The starting design is a 65-residue minibinder that lays two helices against its target, a DUF4488 domain-containing protein from Cytophagales. The structures and binding effects described here are all computed, and none has been measured.

Target sequence: MKKTLFIICISLLSTAISYGQGQNDFSGSWMYSVTDTPYGNFYGTIILNKSGETYNGKVVNKAGKQYTLDVLRVKGNRLVFSSNVEETNSIFNCSFKGDSVLATIEVKGDKFLYKLKGKKVSGK

Starting design: SLSEEELREALKEKLKDRMKALKRAIRFIKRKLEEGTAEDPEELRERLEKNKRMLKEAIEAYRNV

The two are predicted to dock like this:
Amino acid sequence: MKKTLFIICISLLSTAISYGQGQNDFSGSWMYSVTDTPYGNFYGTIILNKSGETYNGKVVNKAGKQYTLDVLRVKGNRLVFSSNVEETNSIFNCSFKGDSVLATIEVKGDKFLYKLKGKKVSGK
Amino acid sequence: SLSEEELREALKEKLKDRMKALKRAIRFIKRKLEEGTAEDPEELRERLEKNKRMLKEAIEAYRNV
């Protein structure tokens, strides 16, 4: 009886561990580049910290200036946030895959979408 | 199907949107350079000149639609 119950508990723990391994945990530091825009080239780091069902964090540009970000939506492998990074009111629609992130950037008052590429920083 | 006039008007709208984006970007870069807040001023000066050229080209294209 107790040995059978122990085996069942081990199986449930294994299932829970596998189930809890999330590809949807975007926590960490993500080095980014946004190149070939009419506004210039932009580099820096997006820092995300999981907070319940959402995230908080900041964007840090190459010069070390910090910008707050406001997460608007999280769904699947996608995260949408707003920020005034580089003094530009922007919405970032991010798609995460492994250690990579791709995003489209909508600048307020601009009809065109700009592209961001990012990579997760090792050790965060 | 779309008429020739409808296609011309769509192109004009796209060119107007491009001109607006270039003007906004030029204003942004000028502000950064004037305020001394540019991370890489040489890059922004080069971008500024490219944007001015592209804006001139877009205006000329709009005029010729």

The binder sits mostly on target loops. Along its first helix, Asp17 and Ala21 meet the target's Phe112, with Asp17 also reaching Lys111. The binder's Arg24, Ala25 and Phe28 gather around the target's Tyr39, and Lys32 forms a salt bridge with the target's Glu87. In the connecting loop, the binder's Glu39 rests against the target's Lys62. From the second helix, Glu43, Arg47 and Asn51 hydrogen-bond to the target loop that runs from Thr37 to Asn41. Each candidate carries one mutation and is compared with the running best, initially this design.

The first candidate, Arg47Gln in the second helix, is predicted to be advantageous. Arginine hydrogen-bonds to the backbone of the target's Thr37 and lies against Thr37, Pro38 and Gly40, whereas glutamine keeps just the contact with Pro38. The lost contacts do not explain a gain, though a shorter, neutral side chain may let this loop settle more comfortably against the binder. Gln47 is carried forward in the new running best.

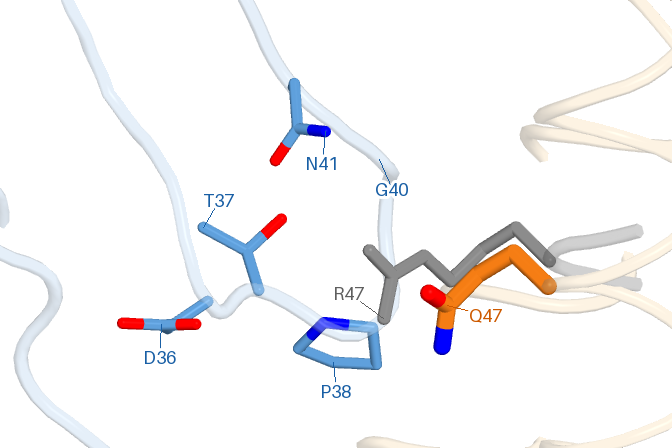
Arg47Gln beside target residues Asp36, Thr37, Pro38, Gly40 and Asn41, with the old side chain in gray, the new one in orange and the target's residues in blue. Dashes in these pictures mark polar contacts in a single prediction; the text counts only contacts that most of the models share.

Asp17Asn, in the first helix, is expected to reduce affinity. Aspartate touches the target's Lys111 and Phe112, while the similarly sized but uncharged asparagine retains only Lys111. Farther along the helix, the binder's Ile29 loses a contact it makes with the target's Tyr39 in the running best, which suggests a small shift in how the helix sits. Asp17 stays.

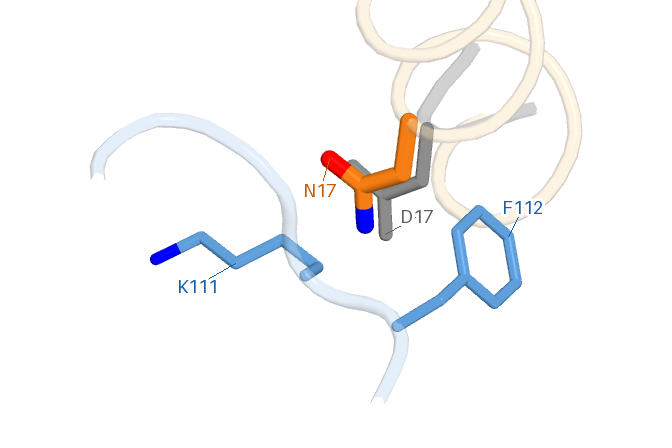
Asp17Asn with the target's Lys111 and Phe112.

With Phe28Lys, the predicted effect is severely damaging. In the running best, this ring on the first helix nestles against the target's Tyr39, Phe42 and Glu86. With lysine, the binder can no longer be placed reliably. A flexible, charged chain is probably a poor substitute for a broad nonpolar face among aromatic neighbors, even with a glutamate nearby.

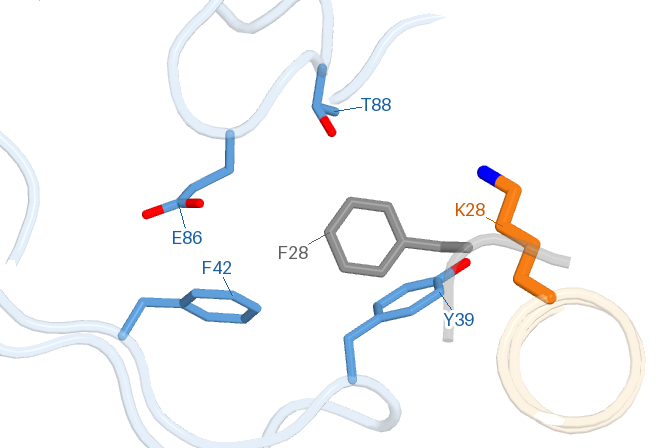
Phe28Lys among the target's Tyr39, Phe42, Glu86 and Thr88.

Ala21Trp is expected to reduce affinity sharply. The alanine's methyl group, on the first helix, sits against the target's Phe112, and the tryptophan variant yields no dependable model of the complex. The likely reason is space: where an alanine already reaches the target, a large double ring may hold the surfaces apart.

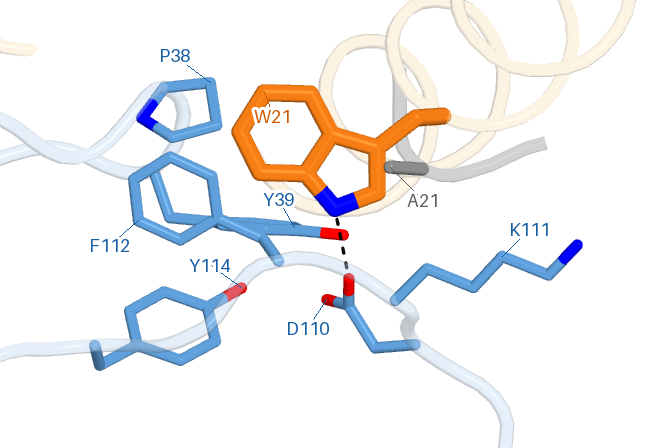
Ala21Trp with the target's Pro38, Tyr39, Asp110, Lys111, Phe112 and Tyr114.

The next candidate, Lys32His, is predicted to be highly damaging. In the running best, this lysine on the first helix forms salt bridges with the target's Glu86 and Glu87. Histidine merely grazes Glu86. Being shorter and mostly uncharged at neutral pH, it seems unable to satisfy this acidic patch.

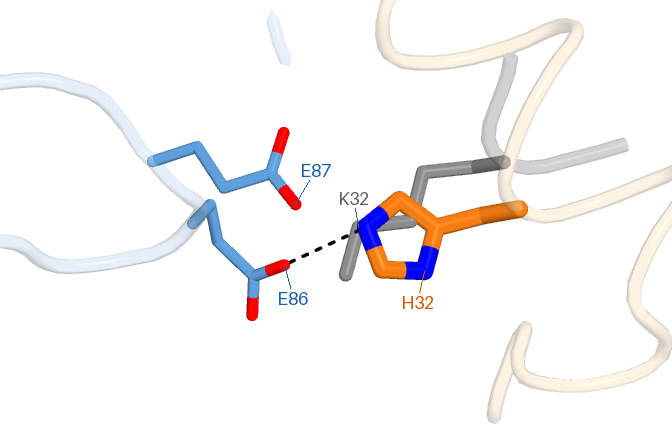
Lys32His facing the target's Glu86 and Glu87.

A large drop in affinity is expected from Phe28His. Phenylalanine's contacts with the target's Tyr39, Phe42 and Glu86 give way to an uncertain binding arrangement. Histidine keeps a flat ring, but a smaller and more polar one. Taken with the lysine result, this suggests that the site depends on hydrophobic bulk, and that aromaticity alone is insufficient.

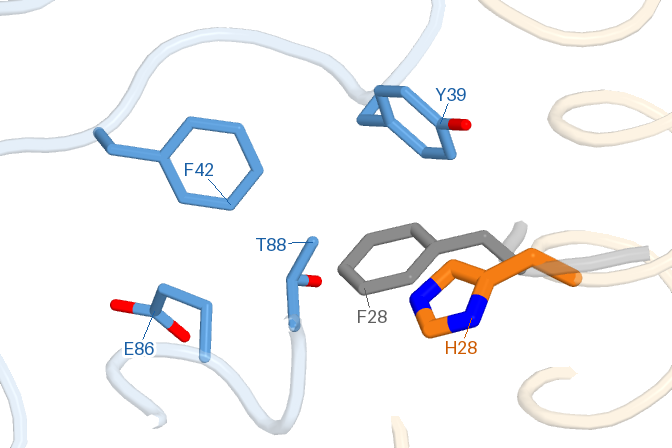
Phe28His among the target's Tyr39, Phe42, Glu86 and Thr88.

Glu43Ala, in the second helix, is predicted to be tolerated, with little change either way. Glutamate leans on the target's Asn41 and hydrogen-bonds to it, while alanine makes no lasting contact. That bond may be worth little because water can serve the same polar groups. With no gain to carry forward, the running best keeps Glu43.

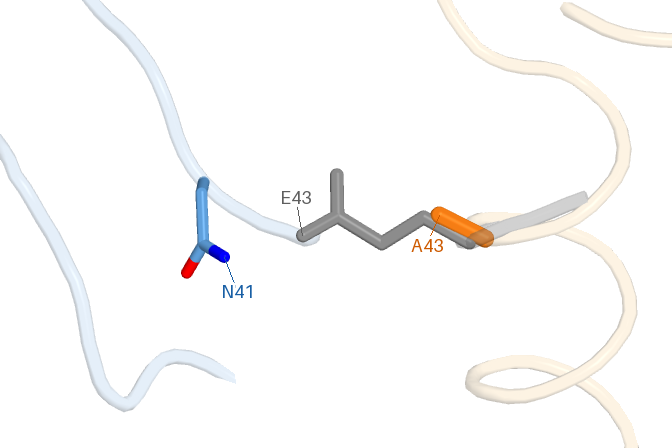
Glu43Ala next to the target's Asn41.

Ala25Val is predicted to be strongly damaging. Alanine, on the first helix, fits against the target's Pro38 and Tyr39, and with valine the position of the binder becomes uncertain. Valine is only modestly larger, but it branches right next to the backbone, where it probably crowds the target loop. It is also less suited to a helix.

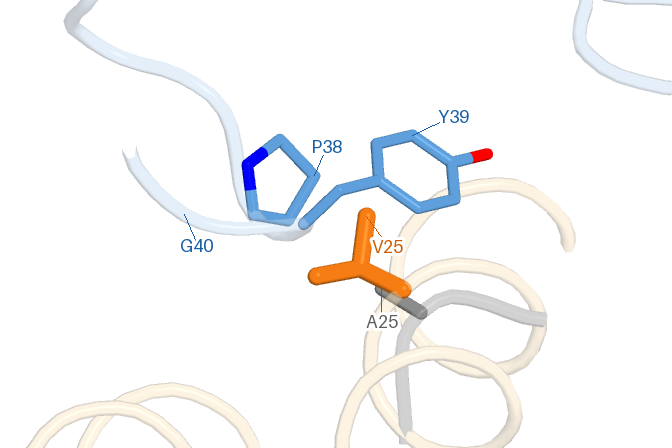
Ala25Val laid onto the earlier design's pose, with the target's Pro38, Tyr39 and Gly40.

For Asp17Pro, affinity is expected to stay about the same. Proline maintains the aspartate's contacts with the target's Lys111 and Phe112, so a negative charge does not appear essential here. Proline often disrupts helices, and the contacts do not show why it is accommodated at this position. The running best is unchanged.

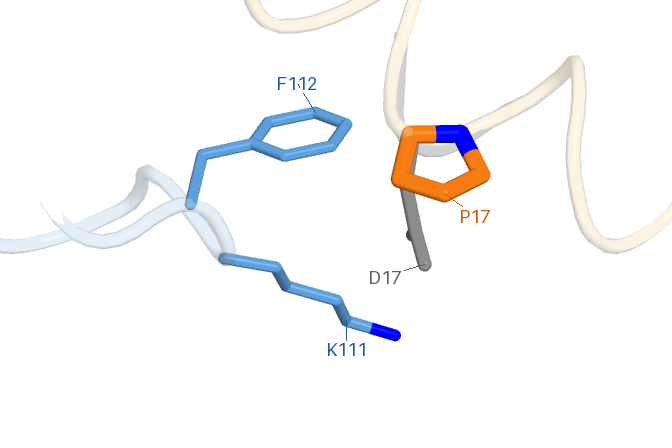
Asp17Pro with the target's Lys111 and Phe112.

Lys14Tyr, in the first helix, is expected to enhance affinity. The lysine has no persistent contact with the target, but tyrosine reaches the target's Phe112. Its ring plausibly covers more of that hydrophobic side chain, extending the interface without displacing an existing partner. The candidate becomes the running best, carrying both Tyr14 and Gln47.

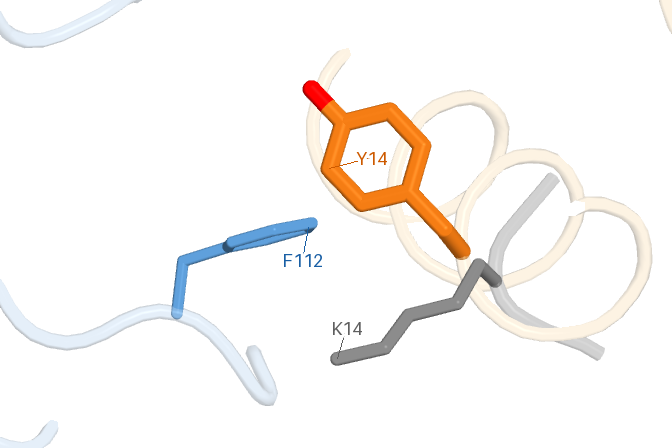
Lys14Tyr beside the target's Phe112.

One helical turn along, Arg18Leu is predicted to be very damaging. In the running best, arginine also lies against the target's Phe112, and the leucine variant has no trustworthy placement. Leucine might seem a natural partner for phenylalanine, but arginine offers a longer reach and a flat, positively charged tip that can associate with an aromatic ring. Either may matter here.

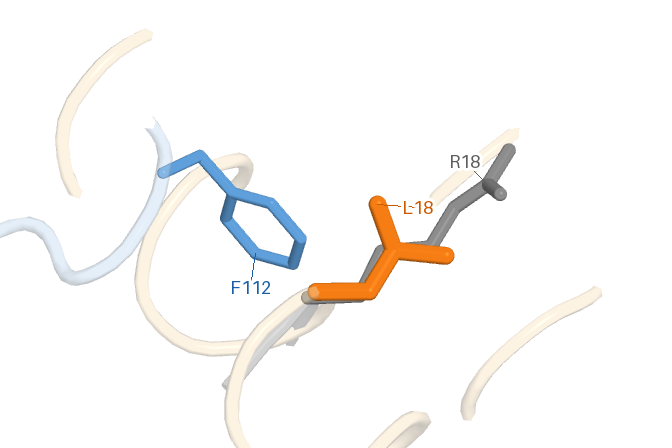
Arg18Leu laid onto the earlier design's pose, with the target's Phe112.

Asp17Asn returns, now in the design containing Tyr14, and is predicted to be tolerated. This time asparagine preserves the aspartate's contacts with both Lys111 and Phe112 of the target. Tyr14 may steady this part of the interface, making it less sensitive to position 17. The same mutation can thus fare differently as its surroundings change. It brings no gain, so Asp17 remains.

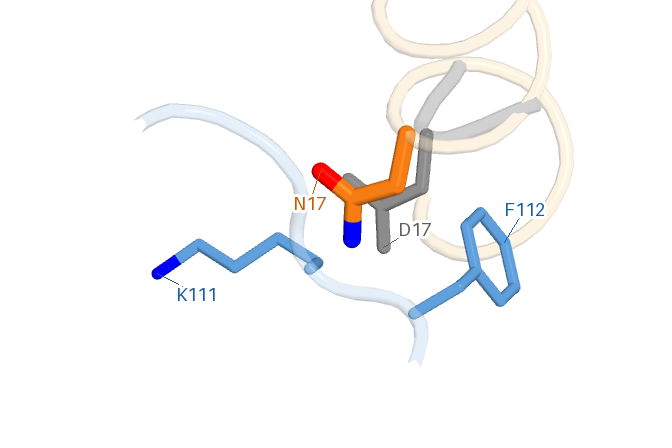
Asp17Asn in the Tyr14 design, with the target's Lys111 and Phe112.

Ala25Gly is expected to leave affinity essentially unchanged. Without the methyl group, contact with the target's Pro38 and Tyr39 becomes faint. The binder's Lys32 also loses its salt bridge to the target's Glu86, and Gln47 comes away from Pro38, although these losses carry no clear predicted cost. Set beside valine, glycine suggests that staying small matters more here than the contact itself. Ala25 is retained.

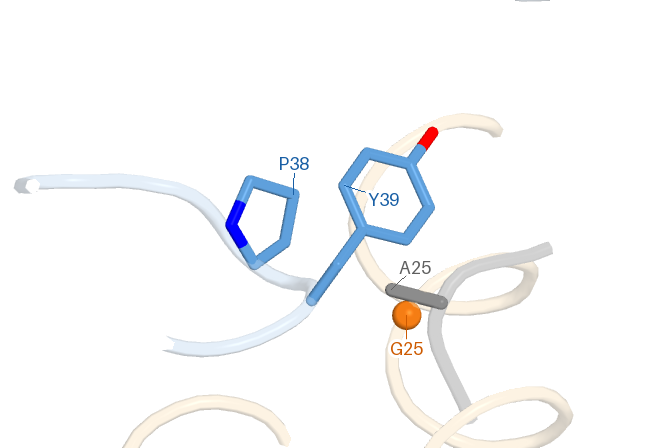
Ala25Gly against the target's Pro38 and Tyr39.

The prediction for Gln47Leu is damaging. Glutamine rests on the target's Pro38, whereas leucine only brushes the stretch from Thr37 to Gly40. Elsewhere, the binder's Glu39 loses contact with the target's Ala63, and Glu43 no longer lies against Asn41. A branched nonpolar side chain may fit poorly beside the loop's polar backbone and nudge the second helix. Gln47 stays.

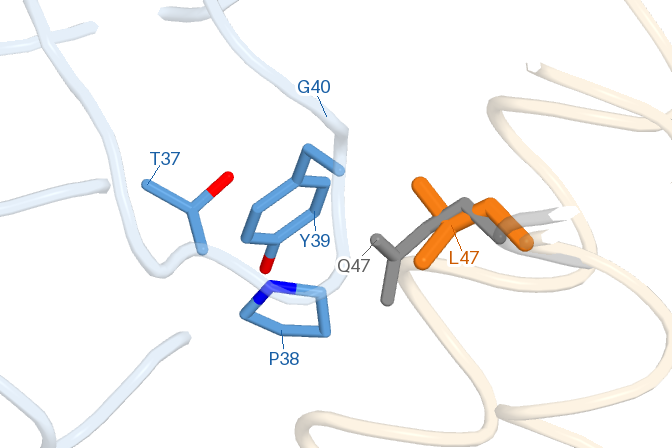
Gln47Leu along the target's Thr37, Pro38, Tyr39 and Gly40.

Lys32Ser is expected to reduce affinity greatly. It removes the lysine that pairs with the target's Glu86 and Glu87, and no convincing bound arrangement emerges. Serine has neither the charge nor the length to replace it. Like histidine, it points to a need for a positive group that can reach the acidic loop.

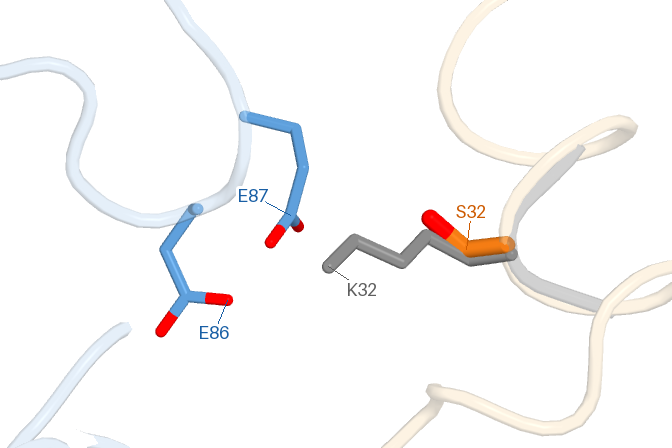
Lys32Ser laid onto the earlier design's pose, with the target's Glu86 and Glu87.

Arg18Tyr is predicted to be heavily damaging. Tyrosine still lies against the target's Phe112, as arginine does, so the contacts do not account for the loss. Since leucine also fares badly, arginine's charge or its long, flexible shape may supply something that neither replacement can.

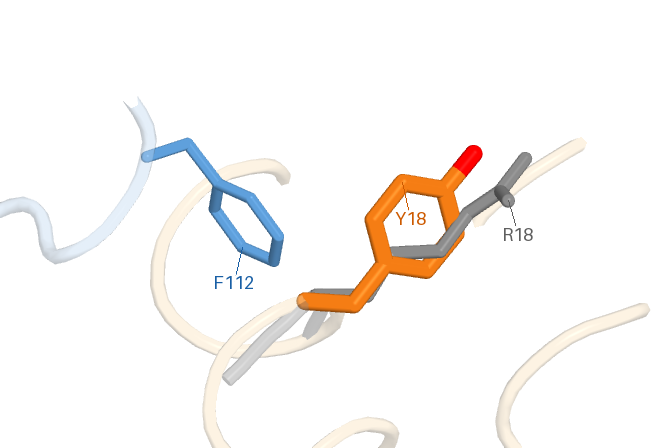
Arg18Tyr beside the target's Phe112.

The best design overall carries Lys14Tyr and Arg47Gln. It is predicted to bind far better than the starting design, and its interface is modelled with confidence.

Final design: SLSEEELREALKEYLKDRMKALKRAIRFIKRKLEEGTAEDPEELREQLEKNKRMLKEAIEAYRNV

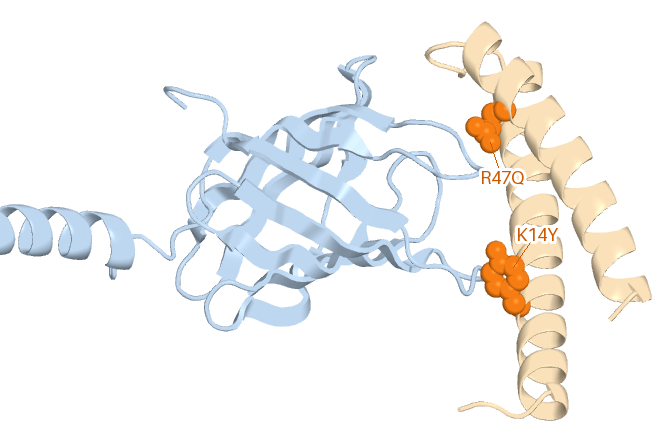
The whole final complex, with the target in pale blue, the binder in pale orange and the side chains that differ from the start as orange spheres.

For this target, the predictions favor a first helix that spans the patch around Phe112, the Pro38–Tyr39 loop and the acidic pair Glu86 and Glu87. Against the target's Phe112, they favor tyrosine over lysine at binder position 14, arginine at 18 and a small alanine at 21. Against the target's Pro38 and Tyr39, binder position 25 should stay as small as alanine or glycine, while 28 needs a large hydrophobic ring, phenylalanine, that also reaches Phe42. Binder position 32 calls for a long, positive side chain such as lysine to meet the glutamates.

On the second helix, neutral, polar glutamine is preferred at position 47, beside the target's Pro38. Binder positions 17 and 43 look more forgiving, although asparagine at 17 is tolerated only in the design with Tyr14. The binder's Arg24, Ile29, Glu39 and Asn51 also touch the target, but their importance is untested. The changes to avoid, according to the predictions, are added bulk at 21 or 25, polar or charged replacements at 28, short uncharged residues at 32, leucine at 47, and leucine or tyrosine at 18.